# Fitting a nanobody to a bacterial STAS domain

The surface this nanobody covers is mostly helical, with loops along its margins. It belongs to a bacterial STAS domain-containing protein, and it mixes hydrophobic side chains with polar and charged ones.

Target sequence: MENKNFTLNFKTSGTVTIVEFSGYLAAGVTERLVPEVESRLVQGCRNFLFDFRGVTMLESAAVAGILSTTEKIVDERQGYLAFCNLNDVSQRVLEMVGVFLYAGCFDTAEEAIAEMTD

Starting nanobody: QVQLVESGGGVVQPGRSLRLSCAASGSTSDIFFMGWYRQAPGKQRELVASILVSDGFTNYADSVKGRFTISRDNSKNTMYLQMNSLKPEDTAVYYCYALKDIGIAPDSLEDGGYWGQGTQVTVSS

A model of the two together, with the target as the first chain:
Amino acid sequence: MENKNFTLNFKTSGTVTIVEFSGYLAAGVTERLVPEVESRLVQGCRNFLFDFRGVTMLESAAVAGILSTTEKIVDERQGYLAFCNLNDVSQRVLEMVGVFLYAGCFDTAEEAIAEMTD
Amino acid sequence: QVQLVESGGGVVQPGRSLRLSCAASGSTSDIFFMGWYRQAPGKQRELVASILVSDGFTNYADSVKGRFTISRDNSKNTMYLQMNSLKPEDTAVYYCYALKDIGIAPDSLEDGGYWGQGTQVTVSS
Repeated sequence: MENKNFTLNFKTSGTVTIVEFSGYLAAGVTERLVPEVESRLVQGCRNFLFDFRGVTMLESAAVAGILSTTEKIVDERQGYLAFCNLNDVSQRVLEMVGVFLYAGCFDTAEEAIAEMTD
Repeated sequence: QVQLVESGGGVVQPGRSLRLSCAASGSTSDIFFMGWYRQAPGKQRELVASILVSDGFTNYADSVKGRFTISRDNSKNTMYLQMNSLKPEDTAVYYCYALKDIGIAPDSLEDGGYWGQGTQVTVSS
């Protein structure tokens, strides 16, 4: 429990907003993710890439927050969201809870960005 | 440990309804997601509907939106799938799924997920 450190790093590549997730994703992720994504949606950003390269652990509260944010981007705001660099367990969990009913899934950030910019 | 038991499957004509039940027992207090998957012959298992335990947020596959409704009775630890306007393409084995809140590590066989045995739904004229 004492090692629940994570980071979110927001970057831009062209029209794509990249969110780099790192570390132990727990309840605090939602408190950072939701307002940061909402701010960019208000500014007119519509293409998001969630990069999981650095993720080591994924708790249910983080999964719930990711799912609700996915729905907000794709269904509510008519944007596009993709995930990349998911490890096998993270991909399976996100698939099972329905994230990929809304969002794309790519092996690499390069693949995802290419799809989103064409 | 969590055990899931599905019921309510059967054979029905197109346009009819069925209601599936999934009763959860065992260590159920930290389940945070439940859902229904189905697998048609020769196809991969696919998510049909899911529900977040904490606030009731629901997801549906596009193929069932407007026809199927997922719900949950917290007092009985039972999830339901009301399936209306059934079509032949809904024919499948339907599986209940539950996910517990246990930090998810890359190499864990126990990613917190539990499956039922499945119940057959057949829609044919």

All structures and outcomes here are computed, and none has been measured. Numbering runs sequentially along each chain, without an antibody scheme. Changes are always in the binder, and each variant is compared with the baseline, the best design so far.

## 1. P106R

What should we expect of P106R? Probably unchanged binding. This CDR3 proline only grazes the target's T56, N87 and V89, and arginine finds no lasting partner. The position seems to contribute little either way, and we keep the starting design.

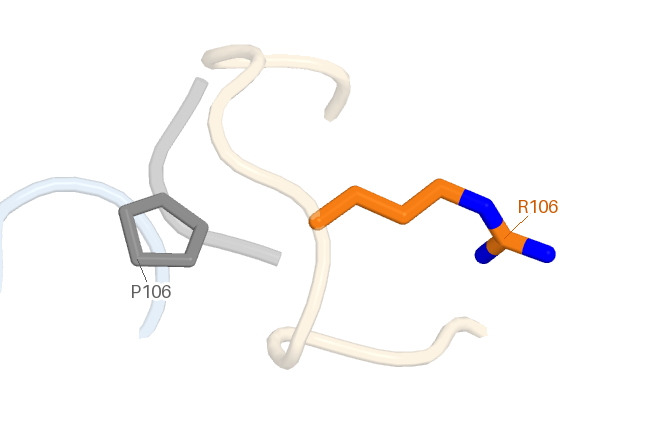
P106R, with the old binder overlaid on the new pose and no target residue near enough to draw; close-ups show old side chains gray, new ones orange and target residues blue. Dashes in these pictures mark polar contacts in a single prediction; the discussion ignores those that don't recur across predictions.

## 2. F33M+D101Y+I104A

Is F33M+D101Y+I104A predicted to bind worse than the baseline? Yes, worse. In the baseline, CDR1's F33 rests on the target's V63, A64, L67 and V97. In CDR3, D101 hydrogen-bonds to target S60, while I104 pairs backbones with target L58 and lies against L58, V89 and V93. The variant has no reliable pose, and we cannot single out a culprit.

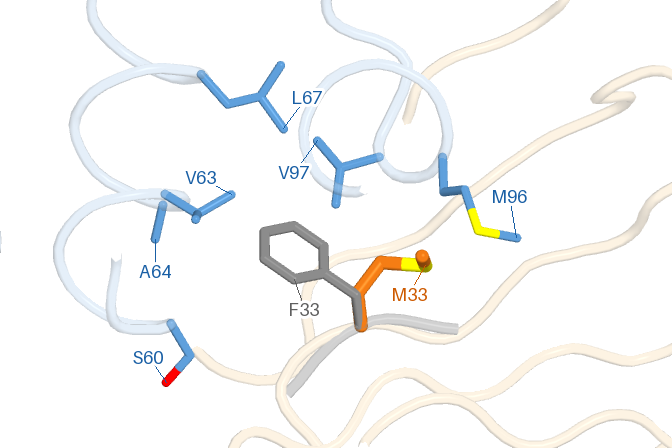
F33M among target S60, V63, A64, L67, M96 and V97.

## 3. I104K

Would you call I104K a gain or a loss? Seemingly a loss in predicted binding. Again the complex cannot be placed with confidence, but here a single change is responsible. A likely reason is that lysine brings a charge to the hydrophobic patch of target L58, V89 and V93.

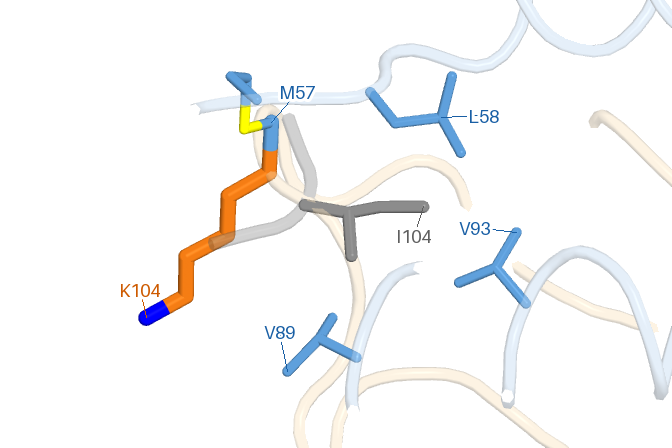
I104K beside target M57, L58, V89 and V93.

## 4. G113L

What is the expected outcome of G113L? Probably much improved binding. The CDR3 glycine makes no steady contact, whereas leucine reaches target M96, already flanked by the binder's Y37, Y97 and W115. Enclosing that methionine more fully plausibly explains the gain.

The neighbors adjust too: binder Y97 replaces Y37 in hydrogen-bonding to the M96 backbone, and binder L109 settles against target R92. This variant becomes the baseline.

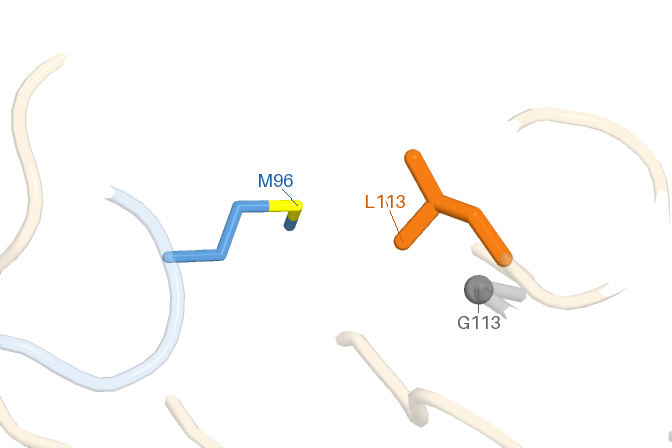
G113L next to target M96.

## 5. G103L+L109M+L113R

Does G103L+L109M+L113R fall below the baseline in predicted binding? Yes, far below. In CDR3, L103 adds contact with target Y24, M57 and E59, but M109 gives up leucine's hold on target R92 and V93. R113 still touches target M96, yet sets its positive charge near R92. Repulsion and lost packing may both contribute, and the baseline stands.

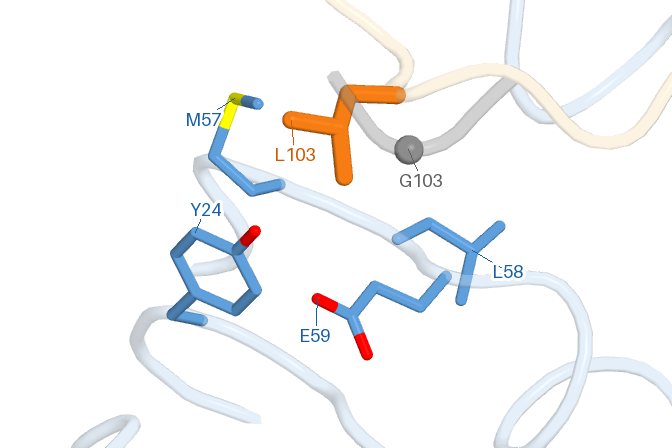
G103L with target Y24, M57, L58 and E59.

## 6. N59Y

Is N59Y a gain or a loss? By prediction, a large loss. This CDR2 asparagine hydrogen-bonds to the target's Y102 and the backbone of its V97. Tyrosine still leans on target L67 and Y102 but makes neither bond, and the binder's nearby F57 loses target L67 and E71. The site appears to need a compact polar group.

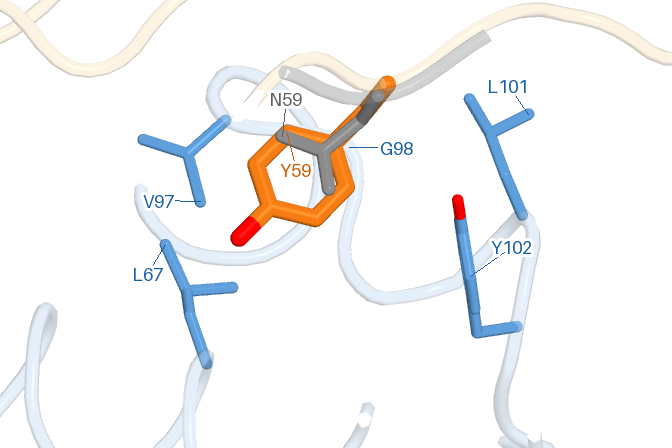
N59Y among target L67, V97, G98, L101 and Y102.

## 7. F57M+L99S+P106G+L109D

What do we expect from F57M+L99S+P106G+L109D? Probably much weaker binding. In CDR2, methionine preserves phenylalanine's contacts with target L67 and E71. In CDR3, S99 loses a faint touch on target V93 and V97, while position 106 stays peripheral.

D109 abandons target R92 and V93, although its charge might seem to suit arginine. Losing that leucine is a plausible cost, but this variant does not isolate it.

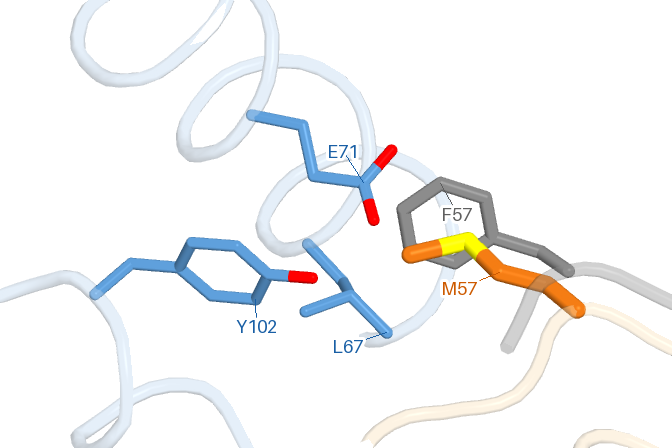
F57M with target L67, E71 and Y102.

## 8. I102F+G103I+I104L

Is I102F+G103I+I104L expected to bind worse than the baseline? No, better. These CDR3 positions have little steady contact in the current baseline, where I104 no longer holds the target as it did at the start.

Now F102 lies across target E59, S60, V63 and V93 and pairs backbones with S60. I103 meets target E59, and L104 restores the backbone bond to target L58 and the packing on L58, V89 and V93. The loop seems better seated as a whole, and all three changes carry forward.

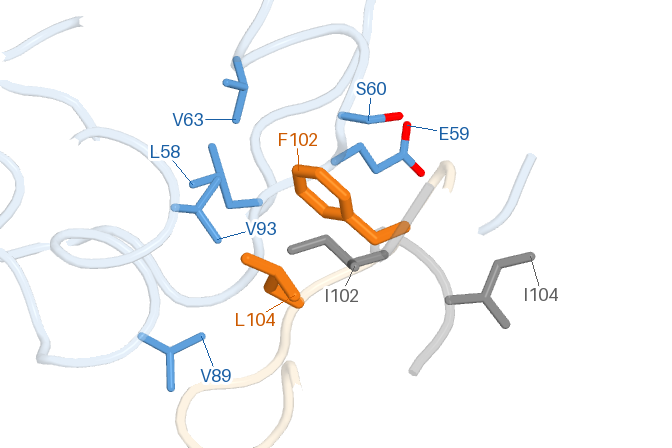
I104L and I102F with target L58, E59, S60, V63, V89 and V93, the old binder overlaid on the new pose.

## 9. F102I

Would you judge F102I a gain or a loss? Seemingly a loss in modelled binding. Isoleucine only skims target E59 and S60, the backbone bond disappears, and binder I103 slips off E59. This reversal isolates the phenylalanine's contribution: being hydrophobic is apparently not enough without the ring's reach and shape.

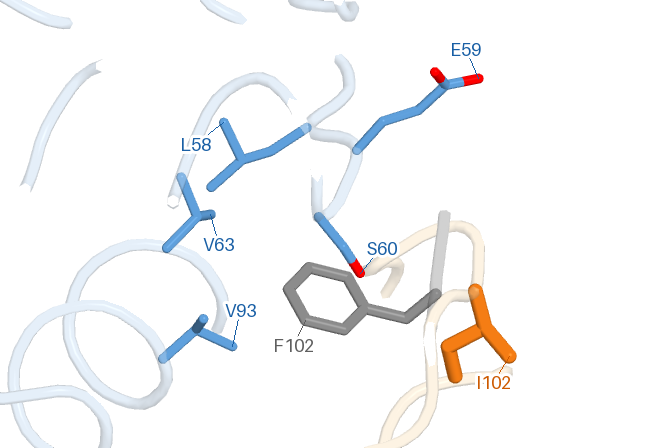
F102I beside target L58, E59, S60, V63 and V93.

## 10. L99T+S108D+L109W

What is the likely outcome of L99T+S108D+L109W? Much diminished predicted binding. In the baseline's CDR3, L99 and S108 hardly reach the target, while L109 rests on its R92 and V93. The variant gives no trustworthy pose. Tryptophan may be too bulky here, but the other changes could equally disturb the loop.

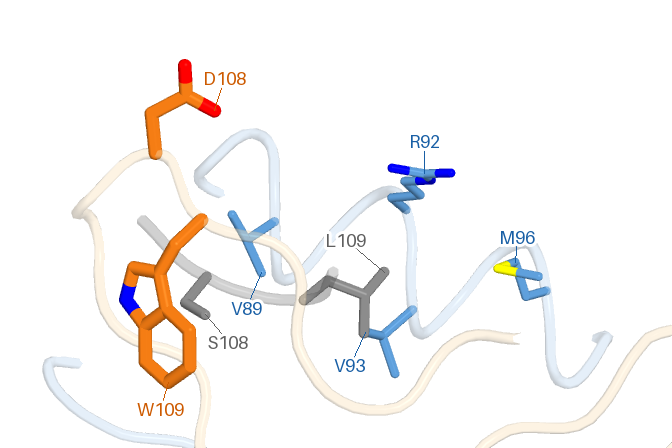
L109W and S108D with target V89, R92, V93 and M96, the variant overlaid on the earlier design's pose.

## 11. F33Y+L52Y+L104E

Is F33Y+L52Y+L104E a weaker predicted binder than the baseline? Yes, far weaker. Y33 keeps the contacts with target L67 and V97, and Y52 in CDR2 makes firmer contact with target A64. But E104 loses the backbone bond and the hydrophobic patch, merely brushing target M57, while binder F102 loses target V63. The tyrosines are not cleared, but as with lysine, charge at 104 looks unwelcome.

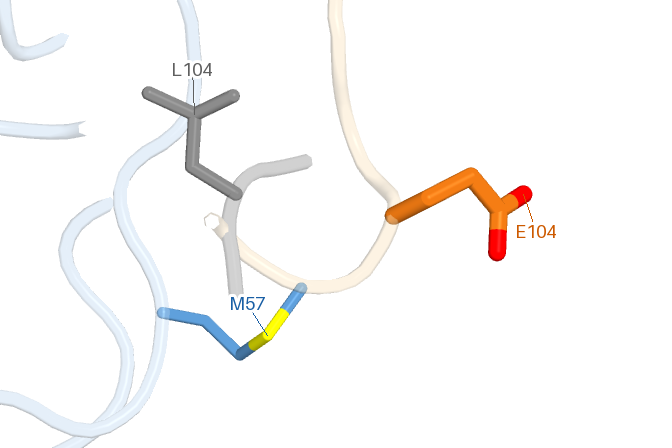
L104E near target M57, the old binder overlaid on the new pose.

## 12. D101E

Is D101E a gain or a loss? Seemingly neither; predicted binding holds level. The longer glutamate gives up aspartate's hydrogen bond to target S60, while the backbone of binder F102 gains one to that serine. The exchange may balance out, and the baseline stays.

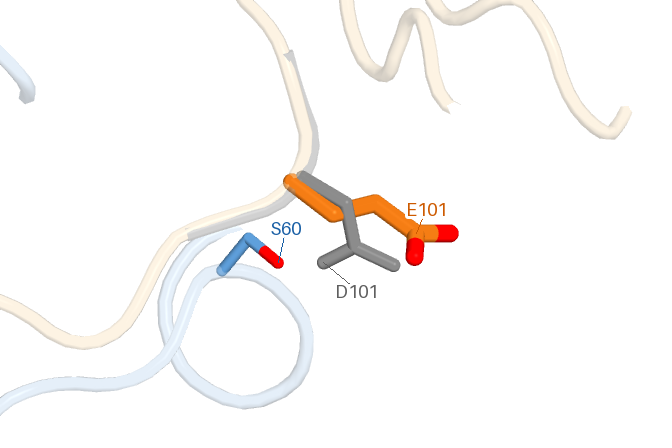
D101E beside target S60.

## 13. D107Y

What should D107Y do? Probably leave binding unchanged. Aspartate and tyrosine alike only brush target V89. This part of CDR3 seems too peripheral for a ring to help, so we keep the aspartate.

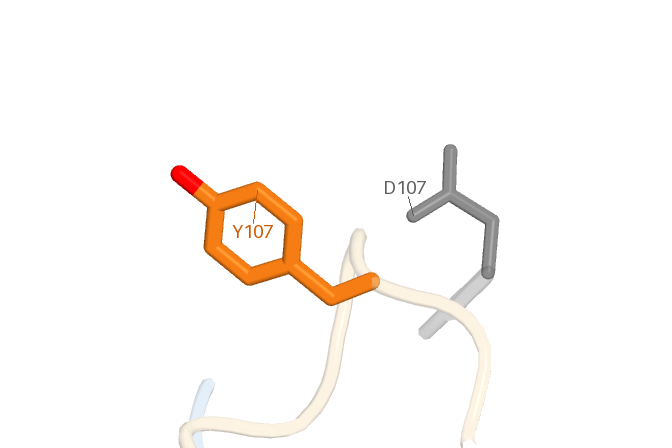
D107Y, with the old binder overlaid on the new pose and no target residue near enough to draw.

## 14. F102D

Is F102D modelled as worse than the baseline? Yes, worse. Aspartate retains none of the phenylalanine's steady contacts, and binder L104 loses target V89 as well. Nearby target E59 could repel the acid, but uncharged isoleucine also falls short, so the missing ring is the simpler explanation.

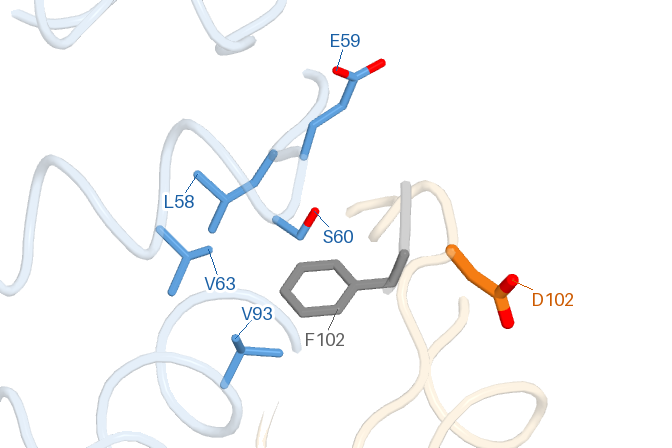
F102D with target L58, E59, S60, V63 and V93.

## 15. F33V+D101E+P106E+D107G

Would you call F33V+D101E+P106E+D107G a gain or a loss? Seemingly a gain in predicted binding. V33 gives up target L67 and barely reaches V97, E101 loses the hydrogen bond to target S60, and E106 and G107 make little or no contact.

The changed residues' own contacts do not explain the gain, and D101E alone is neutral. Elsewhere, however, binder F32 reaches target V97, and framework Y37 packs against and hydrogen-bonds to target E95. Perhaps the binder settles differently. All four changes enter the baseline.

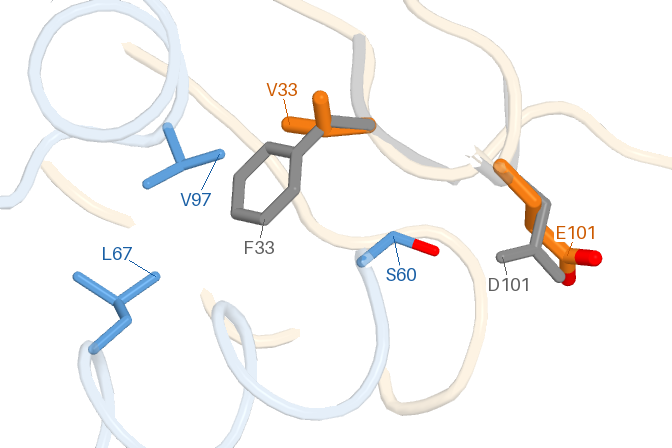
F33V and D101E with target S60, L67 and V97.

## 16. F57H+F102R+I103Y

What is the expected outcome of F57H+F102R+I103Y? Probably diminished binding. H57 gains a hydrogen bond to target E71 but loses L67, and Y103 spreads onto target Y24 and M57. R102 only grazes target L58, E59 and S60, losing the ring's packing and the backbone bonds. Binder Y37 also lets go of target E95. The loss fits the other replacements of F102, though it is not isolated here.

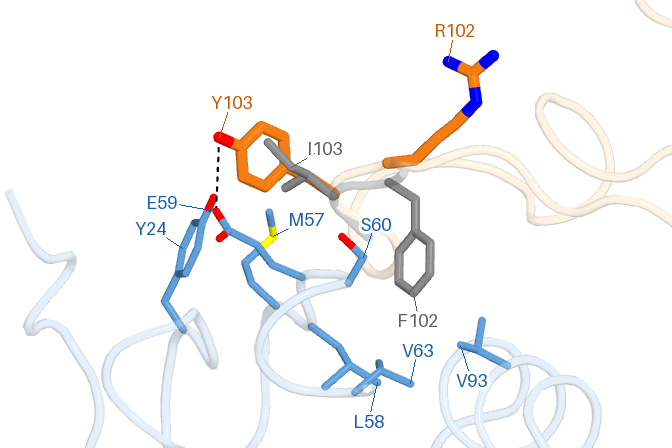
F102R and I103Y among target Y24, M57, L58, E59, S60, V63 and V93.

## What this target wants

The best design is variant 15, carrying F33V+D101E+I102F+G103I+I104L+P106E+D107G+G113L. It has a confidently modelled interface and is predicted to bind far better than the start.

Final nanobody: QVQLVESGGGVVQPGRSLRLSCAASGSTSDIFVMGWYRQAPGKQRELVASILVSDGFTNYADSVKGRFTISRDNSKNTMYLQMNSLKPEDTAVYYCYALKEFILAEGSLEDGLYWGQGTQVTVSS

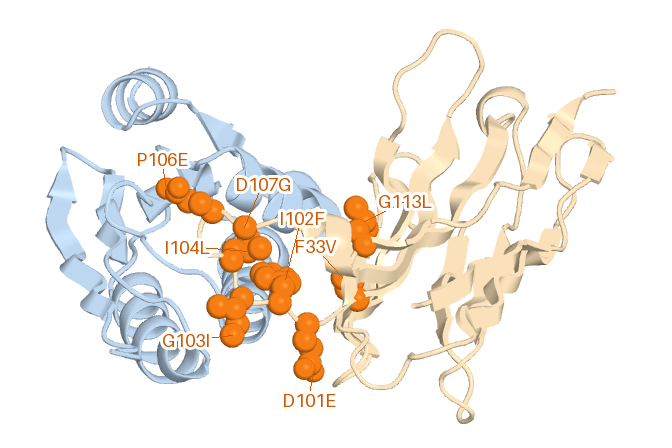
The final complex, with the target pale blue, the binder pale orange and side chains that differ from the start as orange spheres.

The predictions favor hydrophobic side chains at key CDR3 positions. Leucine at 113 joins the binder's Y37, Y97 and W115 around target M96. Phenylalanine at 102 and leucine at 104 cover target V63, L58, V89 and V93, while their backbones pair with target S60 and L58. Leucine at 109, against target R92 and V93, looks worth keeping, although it is only ever replaced alongside other changes.

In CDR2, the predictions favor asparagine at 59 for its hydrogen bonds to target Y102 and the V97 backbone. Binder F32 and F57 add aromatic packing, and the final model shows salt bridges from binder K65 to target D75 and from binder E110 to target R92, neither tested directly.

Binder positions 101, 106 and 107 appear tolerant, and 33 need not be aromatic. The predictions argue against charge at 104, giving up the ring at 102, tyrosine at 59 and, less certainly, a positive charge at 113 beside the target's R92.